# Designing an antibody Fv against a PqqD family protein

Our target was a PqqD family protein from a Paludibacteraceae bacterium.

Target sequence: MKIRIKSDIALSKTGFVFNPQTGESFSLNPMGSEIFCLLRDGFSTEEVVKIITDRFDVSAHSFSTDLDDFVAMLRRYELTDEA

Starting Fv, numbered sequentially along each chain: VH: EVQLQESGPSLVKPSQTLSLTCSVTGDLLSSDKSSWIRKFPGNKLEYMGYISSSGSTYYHPSLKSRISITRDTSKNQYYLQLNSVTTEDTATYYCASKSLFVWGAGTTVTVSS VL: DIVLTQSPATLSVTPGDSVSLSCRASQSVDILFHWYQQKSHESPRLLIKYARRRDSGIPSRFSGSGSGTDFTLSINSVETEDFGMYFCQQSSGGTSTFGGGTKLEIK

Predicted starting complex, target first:
Amino acid sequence: MKIRIKSDIALSKTGFVFNPQTGESFSLNPMGSEIFCLLRDGFSTEEVVKIITDRFDVSAHSFSTDLDDFVAMLRRYELTDEA
Amino acid sequence: EVQLQESGPSLVKPSQTLSLTCSVTGDLLSSDKSSWIRKFPGNKLEYMGYISSSGSTYYHPSLKSRISITRDTSKNQYYLQLNSVTTEDTATYYCASKSLFVWGAGTTVTVSS
Amino acid sequence: DIVLTQSPATLSVTPGDSVSLSCRASQSVDILFHWYQQKSHESPRLLIKYARRRDSGIPSRFSGSGSGTDFTLSINSVETEDFGMYFCQQSSGGTSTFGGGTKLEIK
Repeated sequence: MKIRIKSDIALSKTGFVFNPQTGESFSLNPMGSEIFCLLRDGFSTEEVVKIITDRFDVSAHSFSTDLDDFVAMLRRYELTDEA
Repeated sequence: EVQLQESGPSLVKPSQTLSLTCSVTGDLLSSDKSSWIRKFPGNKLEYMGYISSSGSTYYHPSLKSRISITRDTSKNQYYLQLNSVTTEDTATYYCASKSLFVWGAGTTVTVSS
Repeated sequence: DIVLTQSPATLSVTPGDSVSLSCRASQSVDILFHWYQQKSHESPRLLIKYARRRDSGIPSRFSGSGSGTDFTLSINSVETEDFGMYFCQQSSGGTSTFGGGTKLEIK
């Protein structure tokens, strides 16, 4: 599944995210920032699971659950487009 | 910034054990893995294996009977042992992150009597 | 083992030319595929990770494409510092293998 991040969402080097449409901000930890960047670079959620489990010592099952929660958070903060 | 550096002997006799150390400075992500790679004369690269943050290992099947990768997390060091070496083991040895995105400078090991 | 076959073995070009380097895997590696440059007496330098993502600091003239078994590294307008060896690498299935390399040399 491809997740389309809105083009005007800002992510800082420290993981600070700002949505100019809603005025809301929050912070991502280093893993969250990596996932965000991969999704923004156009990798599908299936590809992100493969990349993260290839690079890091985490199980695909455990990470897939965390990734689903992360995507739900992105949608809740209105950071994604349905197009 | 992560930096890796290999150290160990430059000359090992046939039938002996080759022992190398990888020293890591800077922050590794806690779930990253550490790998050993070697480059033979003639520019052929061989992935030797890795050790994970949990201590789990993977070894290339051609080396599995002779290789051991270990770590000391308190020293931020990773170790390669290759038993029963022959002249075919002459190579430049690199340590790297499992993703192979951060490589050490490499150390050349010659196996010769 | 997953065998990576790089072609051509040598590619002779003039600075300013655009080129493509090929790497074929013996079985699918999906996108767990990477490109490196290695100049004499240096460690490999990562160019492209996960088939298409440029590493930080890599000039935009480098690009990667492909998935599964067929992968291409493209260099748009080769510069003099680009000459050297190029290796592909796969990381699928818990083992990693490298291609035999392509030498990019001045014509």

Every structure and outcome here came from computational prediction, and none was confirmed by experiment.

## VH CDR1 and the other binding loops

We began with VH aspartate 32 to tryptophan, where the aspartate only grazed target Arg55. The modelled interaction got weaker. Trp32 found no steady partner, and although VH Lys33 gained a salt bridge, VH Leu29 and Ser31 lost hold of target Phe56. The bulky ring probably disturbed the loop.

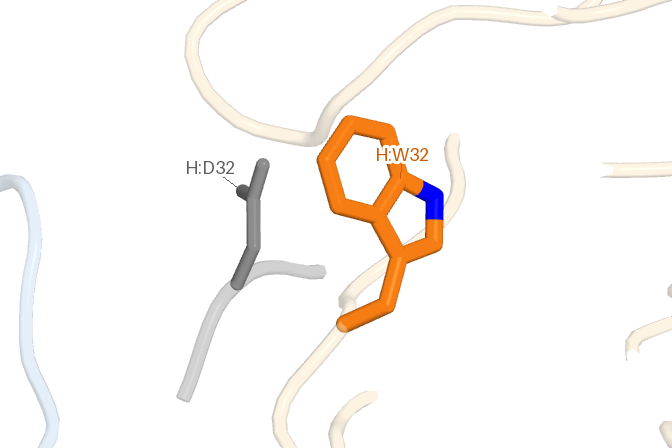
VH aspartate 32 to tryptophan, old side chain gray and new orange, with no target residue (blue in other close-ups) near enough to draw. The close-ups each come from a single predicted structure, whose polar contacts are dashed; the text counts only contacts that most of the models share.

Next came VH serine 30 to tyrosine, at a position with no steady target contact. The predicted strength hardly moved. The tyrosine found no partner either.

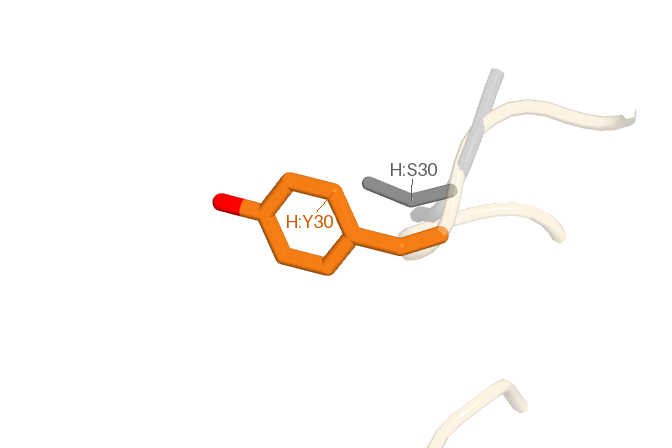
VH serine 30 to tyrosine, with no target residue near enough to draw.

VL tyrosine 50 to arginine replaced a ring resting against target Phe43 and Ile51. The modelled interaction became far weaker, and the Fv could no longer be placed reliably. That hydrophobic patch probably suited a ring much better than a charge.

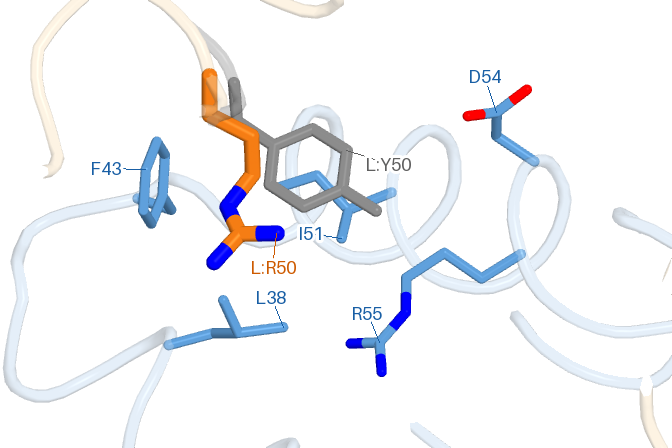
VL tyrosine 50 to arginine, with target Leu38, Phe43 and Ile51.

With VH serine 31 to threonine, we changed a residue that touched target Phe56 and Asp57, bonding backbone to backbone with the latter. The modelled interaction held steady. Threonine touched target Phe56 and Val58 and kept that hydrogen bond, which needs no particular side chain.

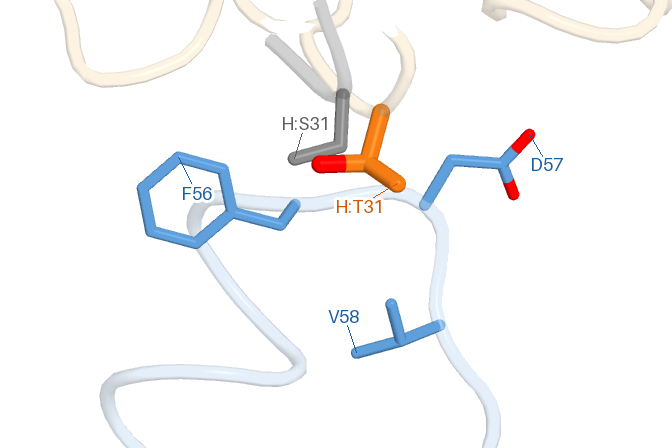
VH serine 31 to threonine, with target Phe56, Asp57 and Val58.

In CDR3, VH serine 99 to glutamine altered a contact with target Arg55. Predicted strength stayed about level. Glutamine added a hydrogen bond to the backbone of target Asp54, but VH CDR1 lost contacts, perhaps cancelling the gain.

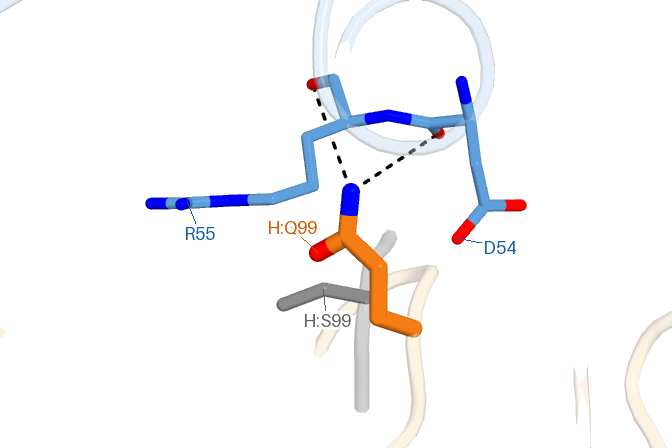
VH serine 99 to glutamine, with target Asp54 and Arg55.

VH lysine 33 to tyrosine removed a positive charge lying against target Asp57. This weakened the modelled interaction. Tyrosine scarcely reached the aspartate, and VH Ser31 lost its backbone bond there, suggesting that a flexible, positive side chain fitted this acidic spot better.

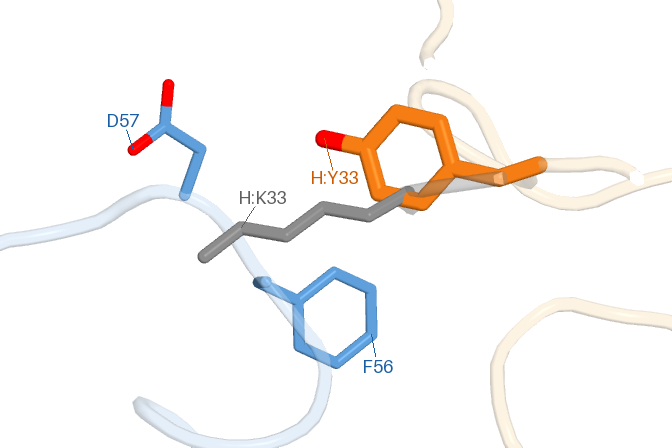
VH lysine 33 to tyrosine, with target Phe56 and Asp57.

Then VH serine 99 to alanine trimmed the side chain beside target Arg55. It made little difference to the modelled interaction. Alanine bonded to Arg55 through its backbone and touched target Phe56, so the hydroxyl seemed dispensable here.

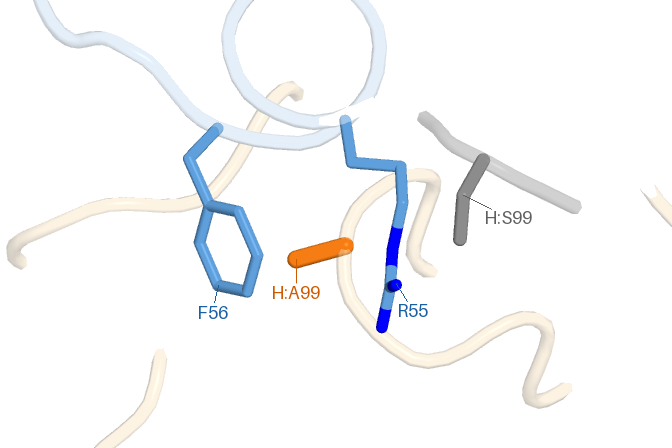
VH serine 99 to alanine, with target Arg55 and Phe56.

## The CDR1 loops of both chains

Our parent sequence was still the starting Fv when a candidate combined VH serine 30 to tyrosine with VL isoleucine 31 to arginine. The serine had no steady partner, while the isoleucine lay against target Phe43, Glu47 and Ile51. The modelled interaction got stronger, and both substitutions were carried forward.

VH Tyr30 now met target Met31, Ile52 and Phe56. VL Arg31 stayed against target Phe43 and hydrogen-bonded to the backbone of Asp41. Since the tyrosine alone had changed little, the gain probably came from the arginine or from the two together.

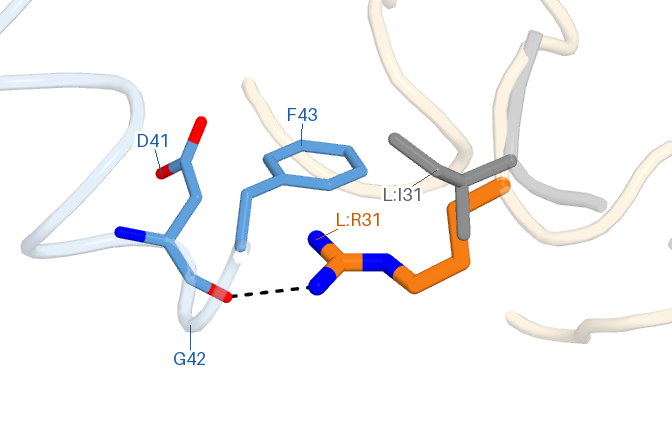
VL isoleucine 31 to arginine, with target Asp41, Gly42 and Phe43.

The next candidate paired VH leucine 29 to phenylalanine with VH lysine 33 to tyrosine. The leucine touched target Pro30, Met31 and Phe56, while the lysine ran along target Arg55 to Asp57 and bonded to the Asp54 backbone. The result was a much weaker modelled interaction, with no dependable binding geometry. Losing the lysine had hurt before, but we could not divide the blame.

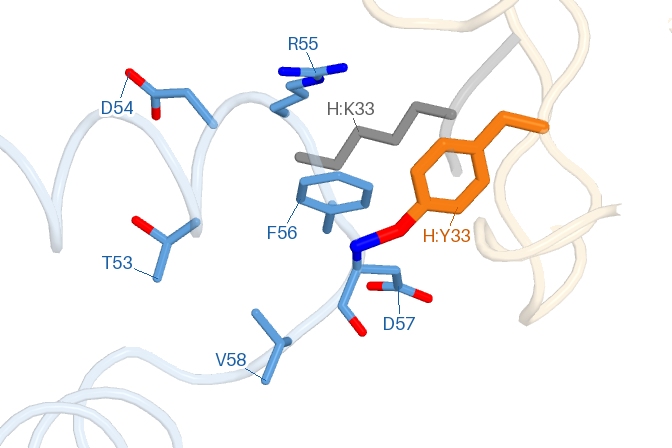
VH lysine 33 to tyrosine, with target Thr53 through Val58.

VH tyrosine 30 to arginine came together with VL arginine 53 to threonine. The tyrosine sat against target Met31, Ile52 and Phe56, and the VL arginine formed salt bridges with target Glu34 and Asp41. The modelled interaction weakened. VH Arg30 held nothing steadily, and VL Thr53 offered only a hydrogen bond to Asp41, so either loss could have mattered.

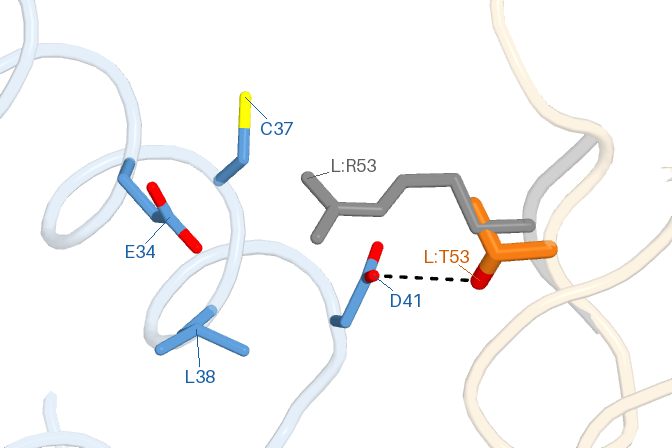
VL arginine 53 to threonine, with target Glu34, Cys37 and Asp41.

## VH CDR3 and VL CDR2

What about VH leucine 100 to tryptophan, where the leucine made no lasting contact? The modelled interaction grew stronger, and Trp100 joined the parent sequence. Its broad ring reached target Pro30 and Phe56, probably covering hydrophobic surface that leucine was too short to use.

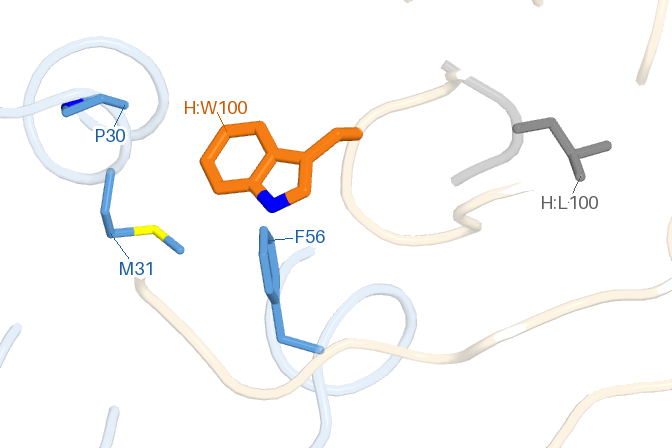
VH leucine 100 to tryptophan, with target Pro30, Met31 and Phe56.

We then had VH serine 31 to arginine with VH lysine 98 to tryptophan. The serine shared a backbone bond with target Asp57, and the lysine formed a salt bridge with target Asp54. Predicted strength fell sharply. VH Arg31 preserved the backbone bond, but Trp98 merely brushed target Arg55. The lost salt bridge was a plausible cause, though neither substitution was tested alone.

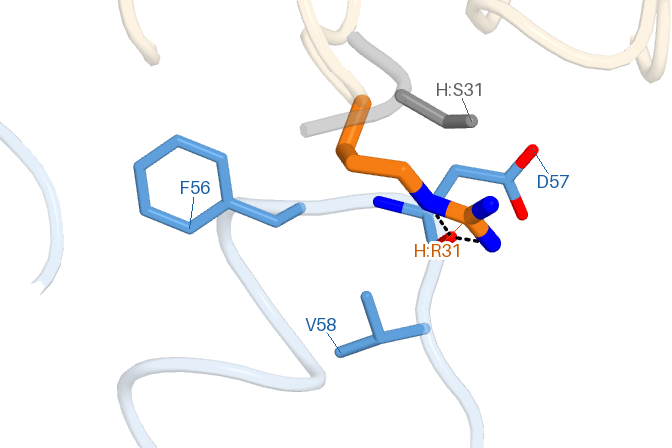
VH serine 31 to arginine, with target Phe56, Asp57 and Val58.

VL arginine 53 to threonine returned by itself, again replacing the partner of target Glu34 and Asp41. The modelled interaction came out weaker. Threonine hydrogen-bonded to Asp41 but made neither salt bridge, suggesting that this acidic patch called for both reach and positive charge.

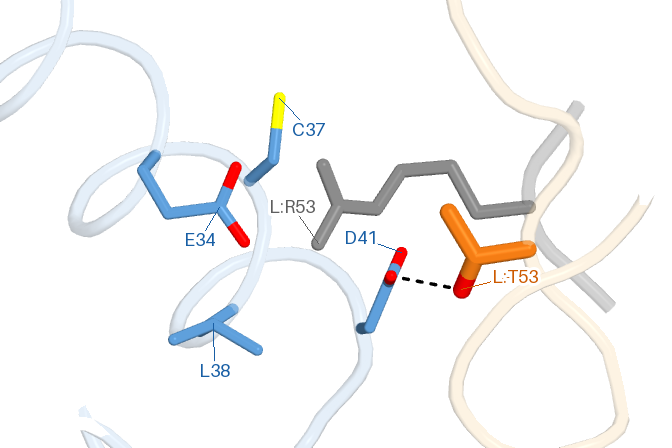
VL arginine 53 to threonine, with target Glu34, Leu38 and Asp41.

VH serine 99 to glutamine also came round again. By now the serine exchanged hydrogen bonds with target Arg55 and touched Phe56. This time the modelled interaction got far weaker. Glutamine lost the bond to the Arg55 backbone, and VH Trp100 came away from Phe56. A substitution tolerated earlier apparently no longer fitted beside the tryptophan.

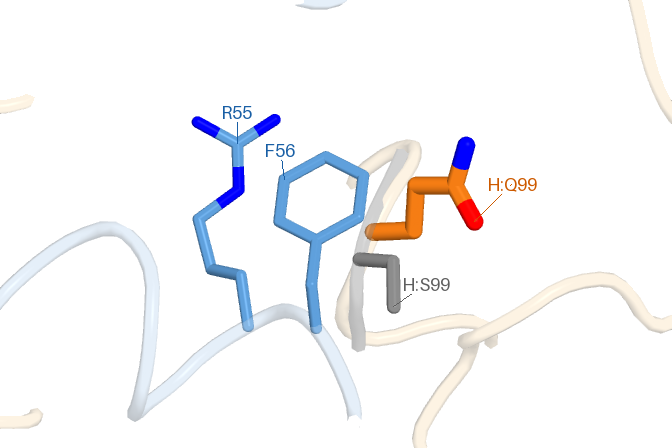
VH serine 99 to glutamine, with target Arg55 and Phe56.

VL serine 56 to tryptophan changed a residue that only skimmed target Lys13. This strengthened the modelled interaction, and the candidate became the parent sequence. Trp56 lay across target Leu11, Ser12 and Lys13, probably extending the interface onto a strand that serine could hardly reach.

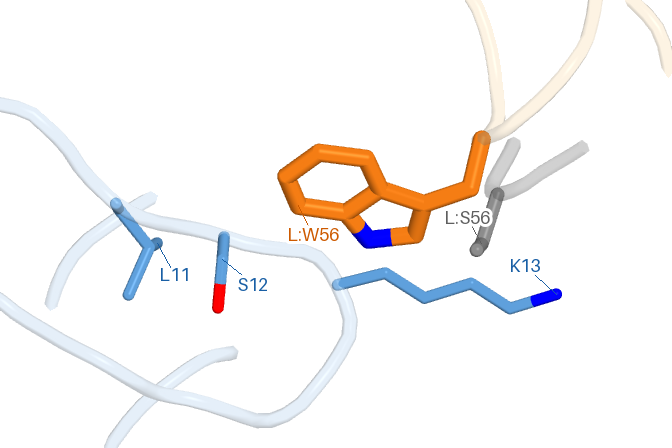
VL serine 56 to tryptophan, with target Leu11, Ser12 and Lys13.

## Around target Phe43 and Phe56

In VL arginine 31 to leucine, the outgoing residue touched target Phe43 and bonded to the Asp41 backbone. The modelled interaction was much weaker. Leucine settled against target Glu47 and Ile51, as the original isoleucine had, and VL Arg53 lost its bridge to target Glu34. The hydrogen bond from Arg31 may have helped position the whole VL face.

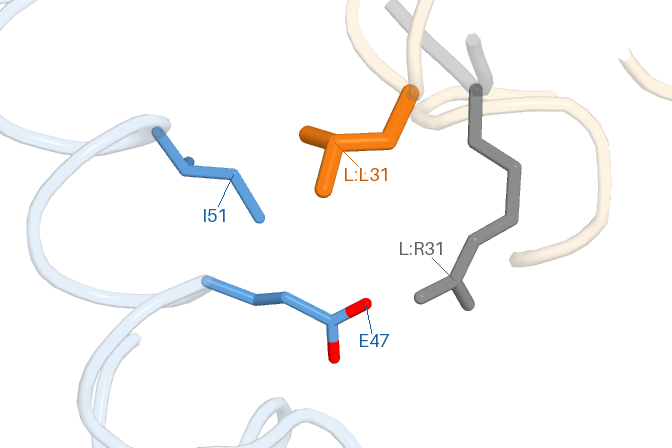
VL arginine 31 to leucine, with target Glu47 and Ile51.

VH serine 99 to arginine put a long, charged side chain where serine met target Arg55 and Phe56. The modelled interaction weakened greatly. As with glutamine, the bond to the Arg55 backbone disappeared and VH Trp100 left Phe56. VH Lys33 lost contacts too, which suggested crowding.

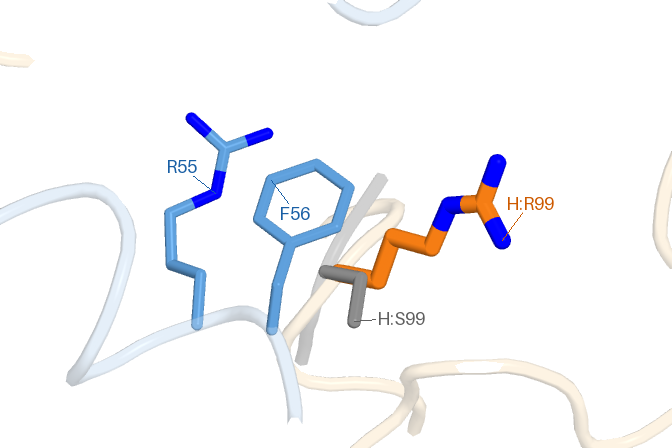
VH serine 99 to arginine, with target Arg55 and Phe56.

Another candidate joined VH serine 53 to histidine with VH serine 99 to tyrosine. These serines hydrogen-bonded to target Asp57 and Arg55, respectively. We saw a far weaker modelled interaction. His53 hardly reached Asp57, and although Tyr99 bonded to the backbone of target Pro30, VH Trp100 again lost Phe56. Either substitution could have been responsible.

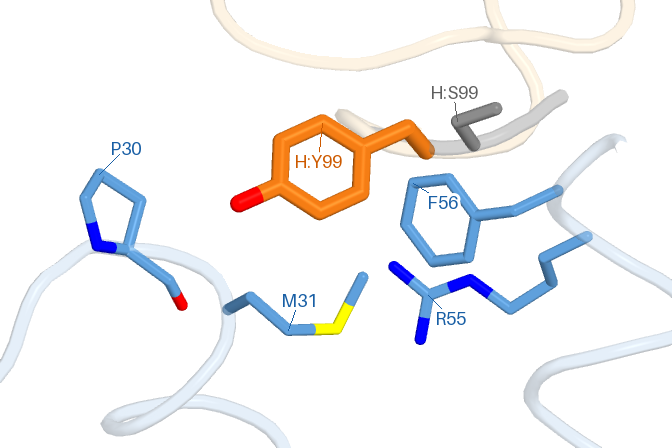
VH serine 99 to tyrosine, with target Pro30, Arg55 and Phe56.

## The whole interface

The best design carried VH Tyr30 and Trp100 with VL Arg31 and Trp56. Its modelled interaction was far stronger than that of the starting Fv, and its interface was predicted with confidence.

Final Fv: VH: EVQLQESGPSLVKPSQTLSLTCSVTGDLLYSDKSSWIRKFPGNKLEYMGYISSSGSTYYHPSLKSRISITRDTSKNQYYLQLNSVTTEDTATYYCASKSWFVWGAGTTVTVSS VL: DIVLTQSPATLSVTPGDSVSLSCRASQSVDRLFHWYQQKSHESPRLLIKYARRRDWGIPSRFSGSGSGTDFTLSINSVETEDFGMYFCQQSSGGTSTFGGGTKLEIK

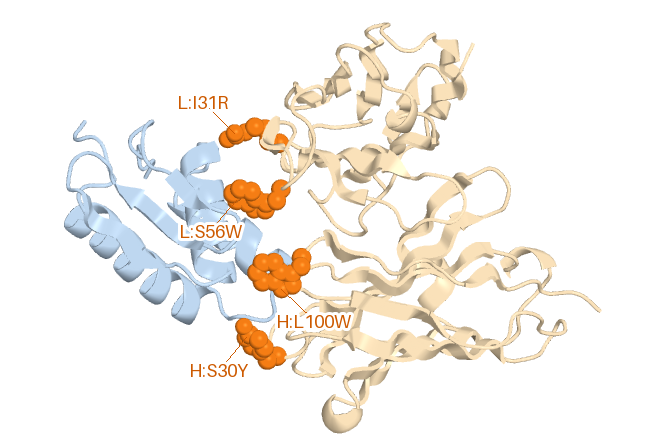
The final complex, with the target pale blue, the binder pale orange and the substituted side chains as orange spheres.

So what did this target want? The predictions favored positive side chains facing its acidic residues: VH Lys98 at target Asp54, VH Lys33 along the same stretch, and VL Arg53 at target Glu34 and Asp41. They also favored VL Arg31, a long hydrogen-bond donor that reached the Asp41 backbone. Around target Asp57, the small VH residues Ser31, Ser53 and Ser54 supplied hydrogen bonds.

Aromatic rings were favored where they had surface to cover: VL Tyr50 on target Leu38, Phe43 and Ile51, VH Trp100 on target Pro30 and Phe56, and VL Trp56 on target Leu11 to Lys13. The case for VH Tyr30 was less clear, since it was not among the final contacts.

The predictions argued against trading the positive residues for neutral ones, putting arginine at VL position 50, or putting tryptophan at VH position 32. And once VH Trp100 was in place, they favored keeping its neighbour at position 99 small.